The target was a bacterial protein with a CMP/dCMP-type deaminase domain. Its binding site was largely helical: a long helix near the C-terminus, part of a helix near the N-terminus and a neighbouring loop. The binder was a nanobody of 124 residues, numbered here sequentially along the chain. Nothing was measured, and all structures and outcomes came from computational prediction.

Target sequence: MPKGDDGVEKEKLFYRMLDVIEGDIVPLTARGVAIGCKVFGAAVLRRDDLSLVVAGTNHEAFSPLWHGEVYTIKLFYELQGHPDPSECLFLSTHEPCSMCISALAWAGFRDIYYFFGYEQTQDDFNIPHDLRMLREVFGCVSPTKENMYYTSRSLLDIAQGLPEPEKAEGRIAKIRETYAGLSAVYQAGEKKMVLK

Starting nanobody: QVQLVESGGGLVQAGGSLTLSCVASGRTFSRLVVGWFRQAPGKEREFVAAIWVPLNVTNYADSVKGRFTISRDDAKNTVYLQMNSLKPEETAVYYCAAVEVDASSGAFSNMDYWGQGTQVTVSS

Backbone model:
């Protein structure tokens, strides 16, 4: 096993996850937005070769529980012969809410990555409702990022430690533009949500 | 800046069709989300349809799905709203609106640019 070249492994993982966002998640999300679903999506990758196991997107037009993460977990467990979650990486486009992070822990996913953090999504979606649930139901300000169940890591933080940060910034800017456009189309439309 | 000019409104009988046009002037058409909104007298302005030009992603109000189609012509910097099977309750002033999408935050704000509107009257 190659020793200690974590920068190269982090770089490969980072760009692979951006490729999955752009190539596998965004097309699903674009279809979901057209029928009133939010912009949140997710994917499961195999740890050993970063191959895609499944991708999914928000289906809240059909059920308030079908956040991108929960729906993707559903798809994962419906696959015949799916790998053990401990052999996988979980990618979320947006930092999981209290419901979704609990579902990920319950489902056995230990390595979680996300692109947009709470700060980047706070004004556009139901983040204030999640923050209230964290305080009122769980008695906390936010879920921890590292604990006995999982580690949750920001792709934007990983990007800052990569060689050639200008290259990473170009890819990040493209994804931000894509999600700004998807979000604007969603926000302009009627929202079919049960949430408050 | 972006300027939006609507056209194509008019009087039509129930069940009829109209095509609205929205010409966007400015250098940023390829980065716009363009939407159609309508406002009947005494009512709040409501969403009809939107398109994000770069990926051709659309969204429609439930009340118009299957009857209205939003589309674009990039060569003319124009967004169209094809309205079929029109109902009398769809009588309203129809506005074209837009927001320029950039990479700065990934967040959406309200529409920044609005046209002056075009009247659509659907007679029963």

At the outset, the binder's Val33 in CDR1, Trp52 in CDR2, and Val101 and Phe108 in CDR3 lay along the long helix, between the target's Glu177 and Gln187. The binder's Ala103 and framework Phe47 covered the ends of the site, its Val57 reached the N-terminal helix, and its Asn59 hydrogen-bonded to the backbone of target Val185.

In the first trial, the sequence containing Asp102 to Ser in CDR3 was predicted to bind the target far more tightly, and became the running best. Both side chains only grazed the target's Glu177 and Ala180, so the contacts did not explain the gain. Removing a negative charge near Glu177 may have eased repulsion in this version of the binder.

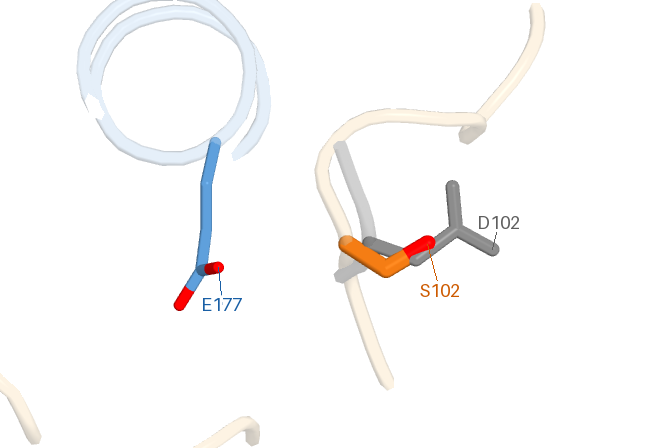
Asp102 to Ser beside target Glu177, with the old side chain in gray, the new one in orange and target residues in blue. Each close-up shows one of several predicted models, with close polar atoms joined by dashes; a bond that most other predictions lack is treated as absent in the text.

For Phe108 to His in CDR3, the predicted binding verdict was neutral, and the running best stood. Phenylalanine had rested against the target's Ala184, Gln187 and Met193, whereas the more polar histidine only brushed Asp124, Gln187 and Met193. New packing between binder Ala107 and target Asp124 may have compensated.

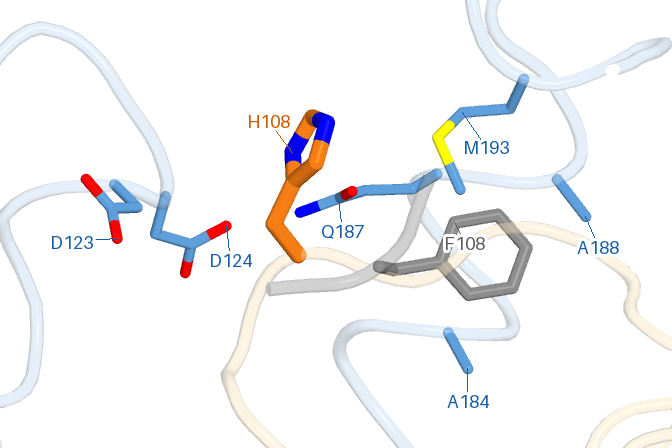
Phe108 to His, with target Asp124, Ala184, Gln187 and Met193.

Modelling placed Val101 to Ile with Ser109 to Ile, both in CDR3, about level with the running best, and neither was kept. Ile101 extended the valine's contact with target Ala180 to Glu177 and Gly181. Ile109, where serine had scarcely met the target, packed against Ala184 and Met193 and made a backbone hydrogen bond to Gln187. However, binder Phe108 lost its hold on Ala184 and Gln187, suggesting that the loop had merely traded contacts.

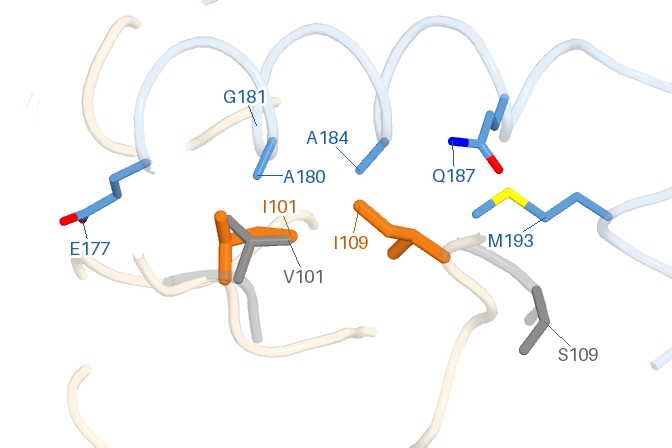
Val101 to Ile and Ser109 to Ile, with target Glu177, Ala180, Gly181, Ala184, Gln187 and Met193.

Computationally, the binder carrying Ser102 to Tyr and Phe108 to Tyr bound less favorably than the running best, and was set aside. Tyr102 touched the target's Glu177 and Ala180 as lightly as serine had. Tyr108 kept its packing on target Ala184 but lost Gln187 and Met193. Either swap could have caused the decline.

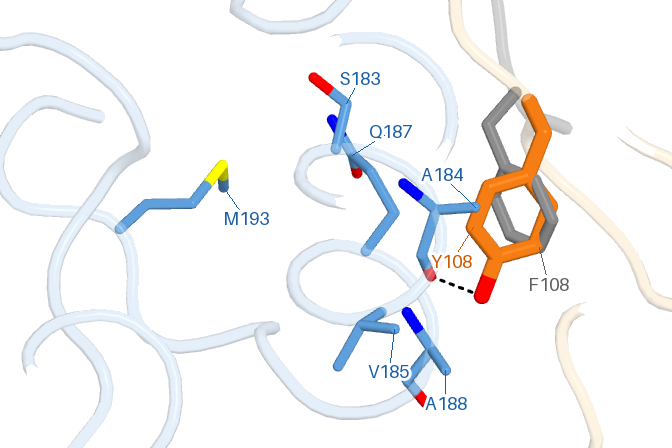
Phe108 to Tyr, with target Ala184, Gln187 and Met193.

With Asn110 to Tyr in CDR3, the predicted interaction suffered, and the swap was dropped. Asparagine had skimmed the target's Met193 and Val194, while the larger ring found no stable contact. So small a loss hardly explained the result, though the ring may have disturbed the loop.

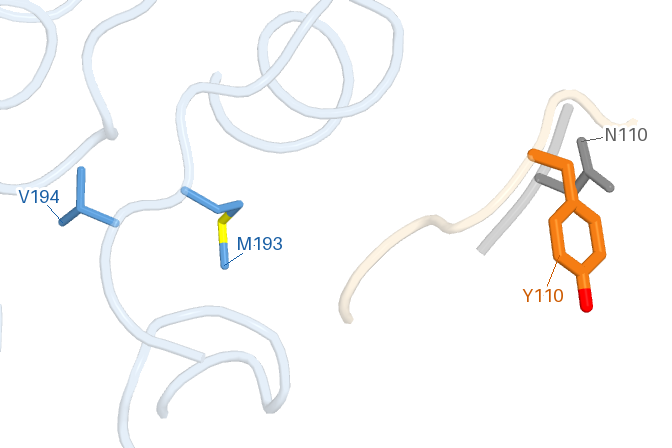
Asn110 to Tyr, with target Met193 and Val194.

The sequence containing Trp52 to Met and Pro54 to Arg, both in CDR2, was expected to bind more tightly, and both swaps were carried forward. Tryptophan had covered the target's Glu177, Gly181 and Val185; the slimmer methionine lay against Thr178 and Gly181. Proline had made no lasting contact, but arginine formed a salt bridge with target Glu177 and a hydrogen bond to Thr178. Binder Ala107 also settled against target Gln122. Pairing a long, positive side chain with the glutamate was a plausible source of the gain, although neither swap was tested alone.

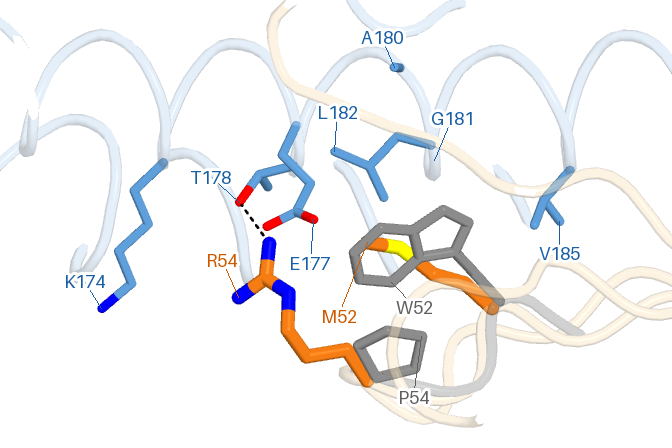
Trp52 to Met and Pro54 to Arg, with target Glu177, Thr178, Gly181 and Val185.

Val101 to Thr with Ala107 to Gly, in CDR3, drew a neutral predicted verdict and was not adopted. Threonine, shaped like valine but polar, kept target Gly181 and lost Ala180. Glycine gave up the alanine's contact with target Gln122 and only grazed Ala184, while binder Ala103 left target Ala173. These small nonpolar contacts appeared to be dispensable.

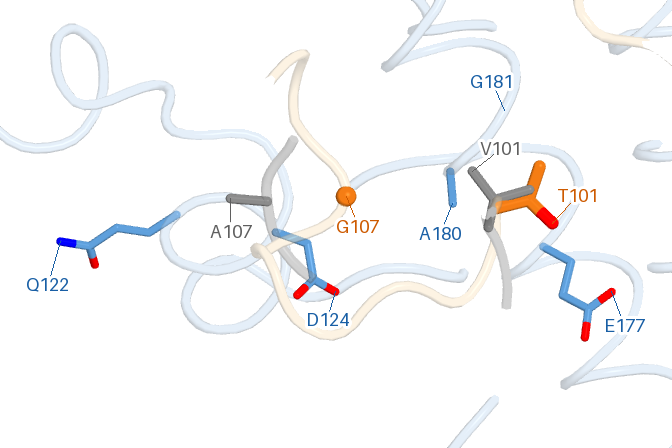
Val101 to Thr and Ala107 to Gly, with target Gln122, Ala180 and Gly181.

Prediction put Val99 to Leu, at the base of CDR3, roughly level with the running best, so valine stayed. Both residues made only glancing contact with target Ala184. Binder Met52 gained packing against target Leu182, without evident benefit.

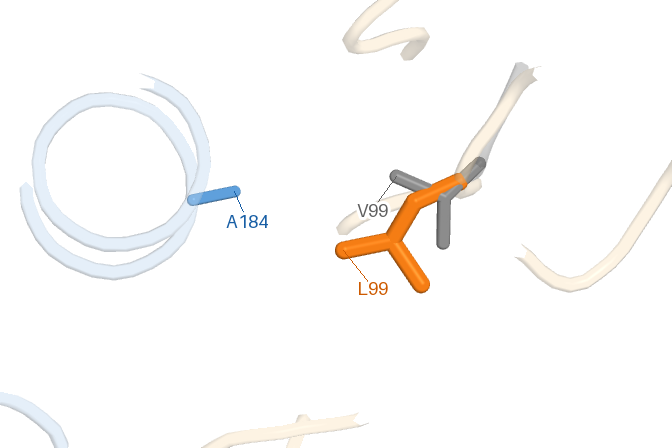
Val99 to Leu, with target Ala184.

In the model, the binder carrying Arg31 to Lys in CDR1 and Phe108 to Arg in CDR3 bound more favorably than the running best, and replaced it. Arg31 had formed a salt bridge with target Glu177, which lysine only brushed. Phe108 had packed against the target's Ala184 and Gln187, which arginine met only lightly. Both positions thus lost contact, leaving the gain unexplained and attributable to neither swap alone.

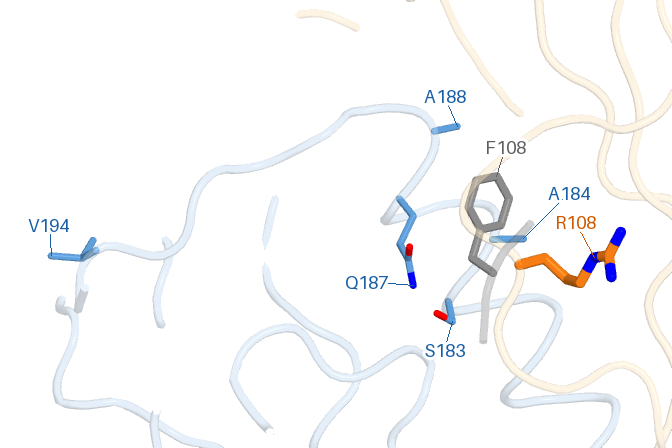
Phe108 to Arg, with target Ser183, Ala184 and Gln187.

The computed interaction was essentially unaffected by Ser102 to Asp with Ala107 to Ser, and the pair was not retained. Position 102 remained at the fringe of the target's Arg176, Glu177 and Ala180. Ser107 exchanged the alanine's contact with target Gln122 for packing and hydrogen bonds with Asp123, including its backbone. Those bonds may have offset the returning aspartate, or its charge may have mattered less now that binder Arg54 was paired with Glu177.

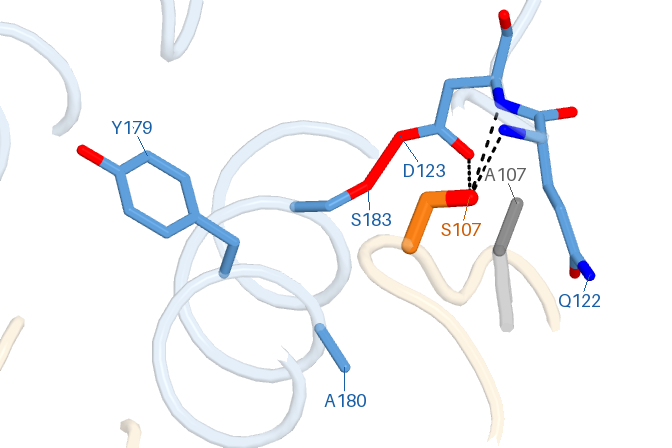
Ala107 to Ser, with target Gln122 and Asp123.

The sequence containing Ser104 to Asp and Ala107 to Pro in CDR3 bound with much the same predicted tightness, leaving the running best in place. Position 104 had no steady partner before or after. Proline kept the contact with target Gln122, added Thr121, and came with backbone hydrogen bonds to Ser183 and Gln187. Once again, extra contacts at position 107 brought no net gain.

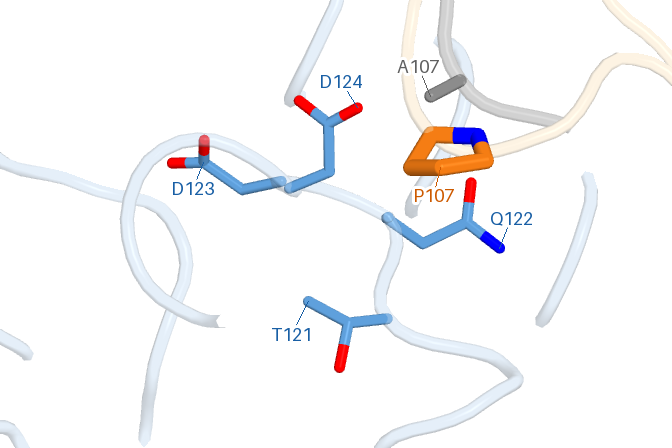
Ala107 to Pro, with target Thr121, Gln122 and Asp123.

For Asn59 to Glu in CDR2 with Ala103 to Ile in CDR3, the predicted verdict was strongly unfavorable, and both were discarded. Asparagine had packed against target Val185 and hydrogen-bonded to its backbone. Glutamate lost both interactions and hovered near the target's Val33, Ala34, Gly36, Val185, Tyr186 and Gly189. Unlike an amide, its carboxylate could not donate a hydrogen bond, and it was probably ill suited to this mostly nonpolar patch. Ile103 lost the alanine's contact with target Ala173. That contact had been lost before without harm, which cast suspicion on position 59 without clearing the isoleucine.

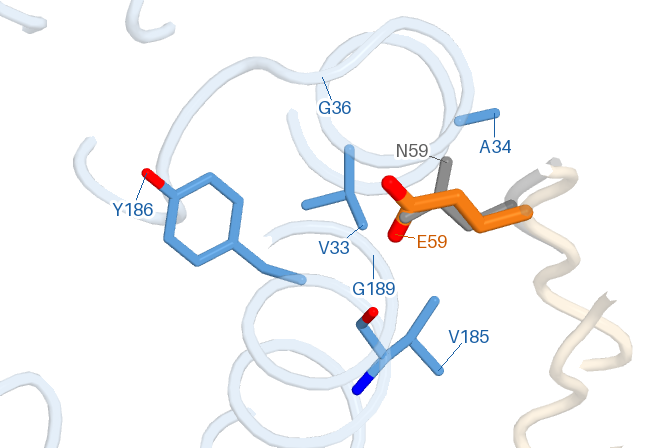
Asn59 to Glu, with target Val33, Ala34, Gly36, Val185, Tyr186 and Gly189.

Modelling placed the binder's Val33 to Ala in CDR1 with Val57 to Leu in CDR2 far below the running best, and the pair was rejected. Binder Val33 had sat on the target's Gly181, Ala184 and Val185, and binder Val57 on the target's Ala30, Val33 and Leu182. The variant could not be positioned reliably, so its contacts were unknown. Alanine may have left a hollow, leucine may have crowded its neighbours, or both.

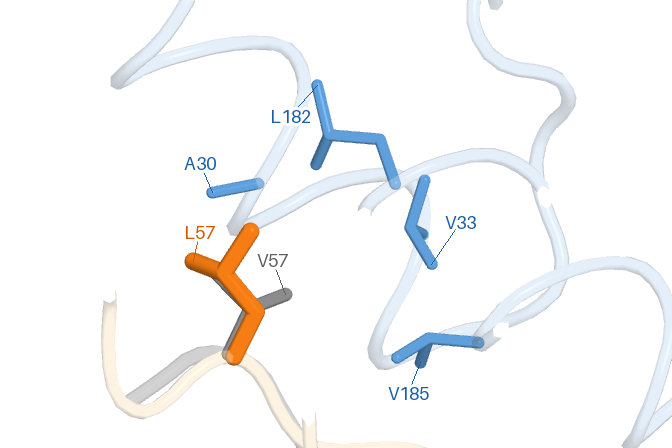
Val57 to Leu, with target Ala30, Val33, Leu182 and Val185.

Computationally, the binder carrying Thr58 to Leu in CDR2 and Ser109 to Arg in CDR3 bound comparably to the running best, which was kept. Threonine had skirted the target's Val33, Ala34 and Val185, and leucine skirted just the latter two. Arginine retained the serine's faint contact with target Gln187 and approached Asp124 without forming a salt bridge. Both positions seemed peripheral.

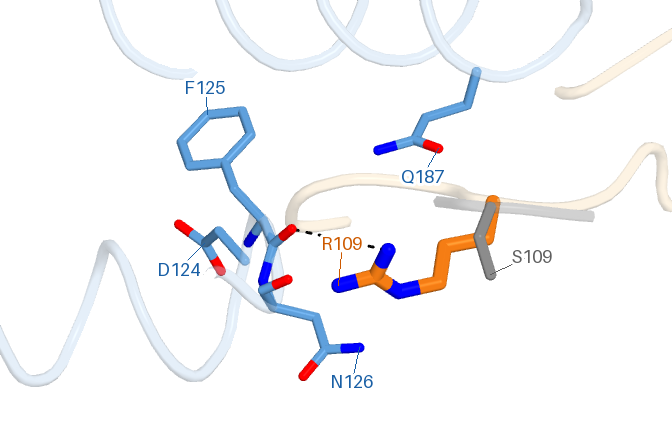
Ser109 to Arg, with target Asp124 and Gln187.

With the binder's Val33 to Ile and Ser109 to Asn, the predicted interaction suffered, and neither swap was kept. Isoleucine covered the same target residues as valine, Gly181, Ala184 and Val185, and asparagine grazed Gln187 as serine had. Binder Lys31 even gained a salt bridge with target Glu177, so the contacts did not account for the loss. Since position 109 had accepted other changes, one inference was that the extra carbon at position 33 fitted poorly against the helix.

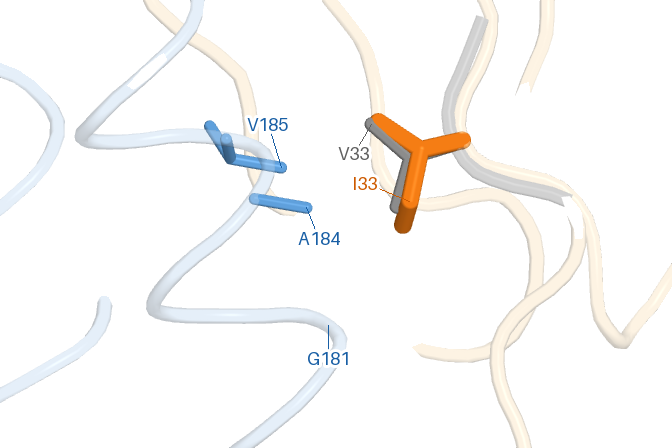
The binder's Val33 to Ile, with target Gly181, Ala184 and Val185.

The best design overall carried Arg31 to Lys, Trp52 to Met, Pro54 to Arg, Asp102 to Ser and Phe108 to Arg. It was predicted to bind far better than the starting nanobody, with a confidently modelled interface.

Final nanobody: QVQLVESGGGLVQAGGSLTLSCVASGRTFSKLVVGWFRQAPGKEREFVAAIMVRLNVTNYADSVKGRFTISRDDAKNTVYLQMNSLKPEETAVYYCAAVEVSASSGARSNMDYWGQGTQVTVSS

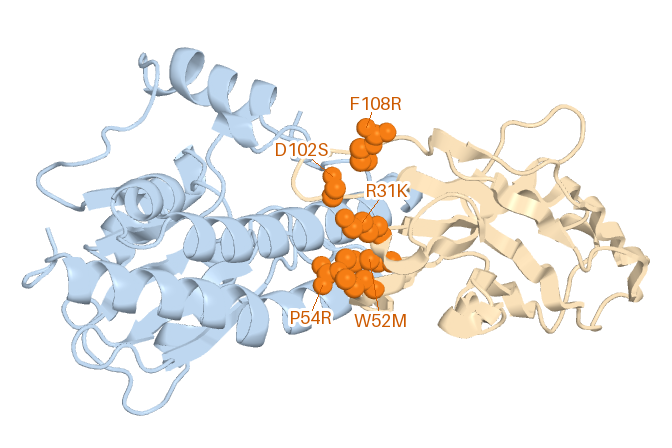
The final complex, with the target in pale blue, the binder in pale orange and side chains that differ from the start as orange spheres.

The predictions favored close, mostly nonpolar coverage of the long helix, with charge complementarity at Glu177. Binder Val33 fitted over the target's Gly181, Ala184 and Val185, and binder Val57 joined the two helices through Ala30, Val33 and Leu182. Binder Asn59 supplied a neutral hydrogen-bonding group for the backbone of Val185, while the flexible Met52 and positive Arg54 together served Gly181, Thr178 and Glu177. The binder's Phe47, never varied, covered target Ala188 and Gly189, and its Val101, Ala103 and Ala107 added more forgiving contacts. Serine was the preferred residue at binder position 102, most clearly before Arg54 arrived, and position 108 did not need an aromatic ring.

The predictions argued against tyrosine at binder position 110 and, less certainly because the swaps came in pairs, against resizing the valines at 33 and 57, placing an acid at 59 or bulk at 103, and combining tyrosines at 102 and 108. Simply adding CDR3 contacts brought no predicted advantage.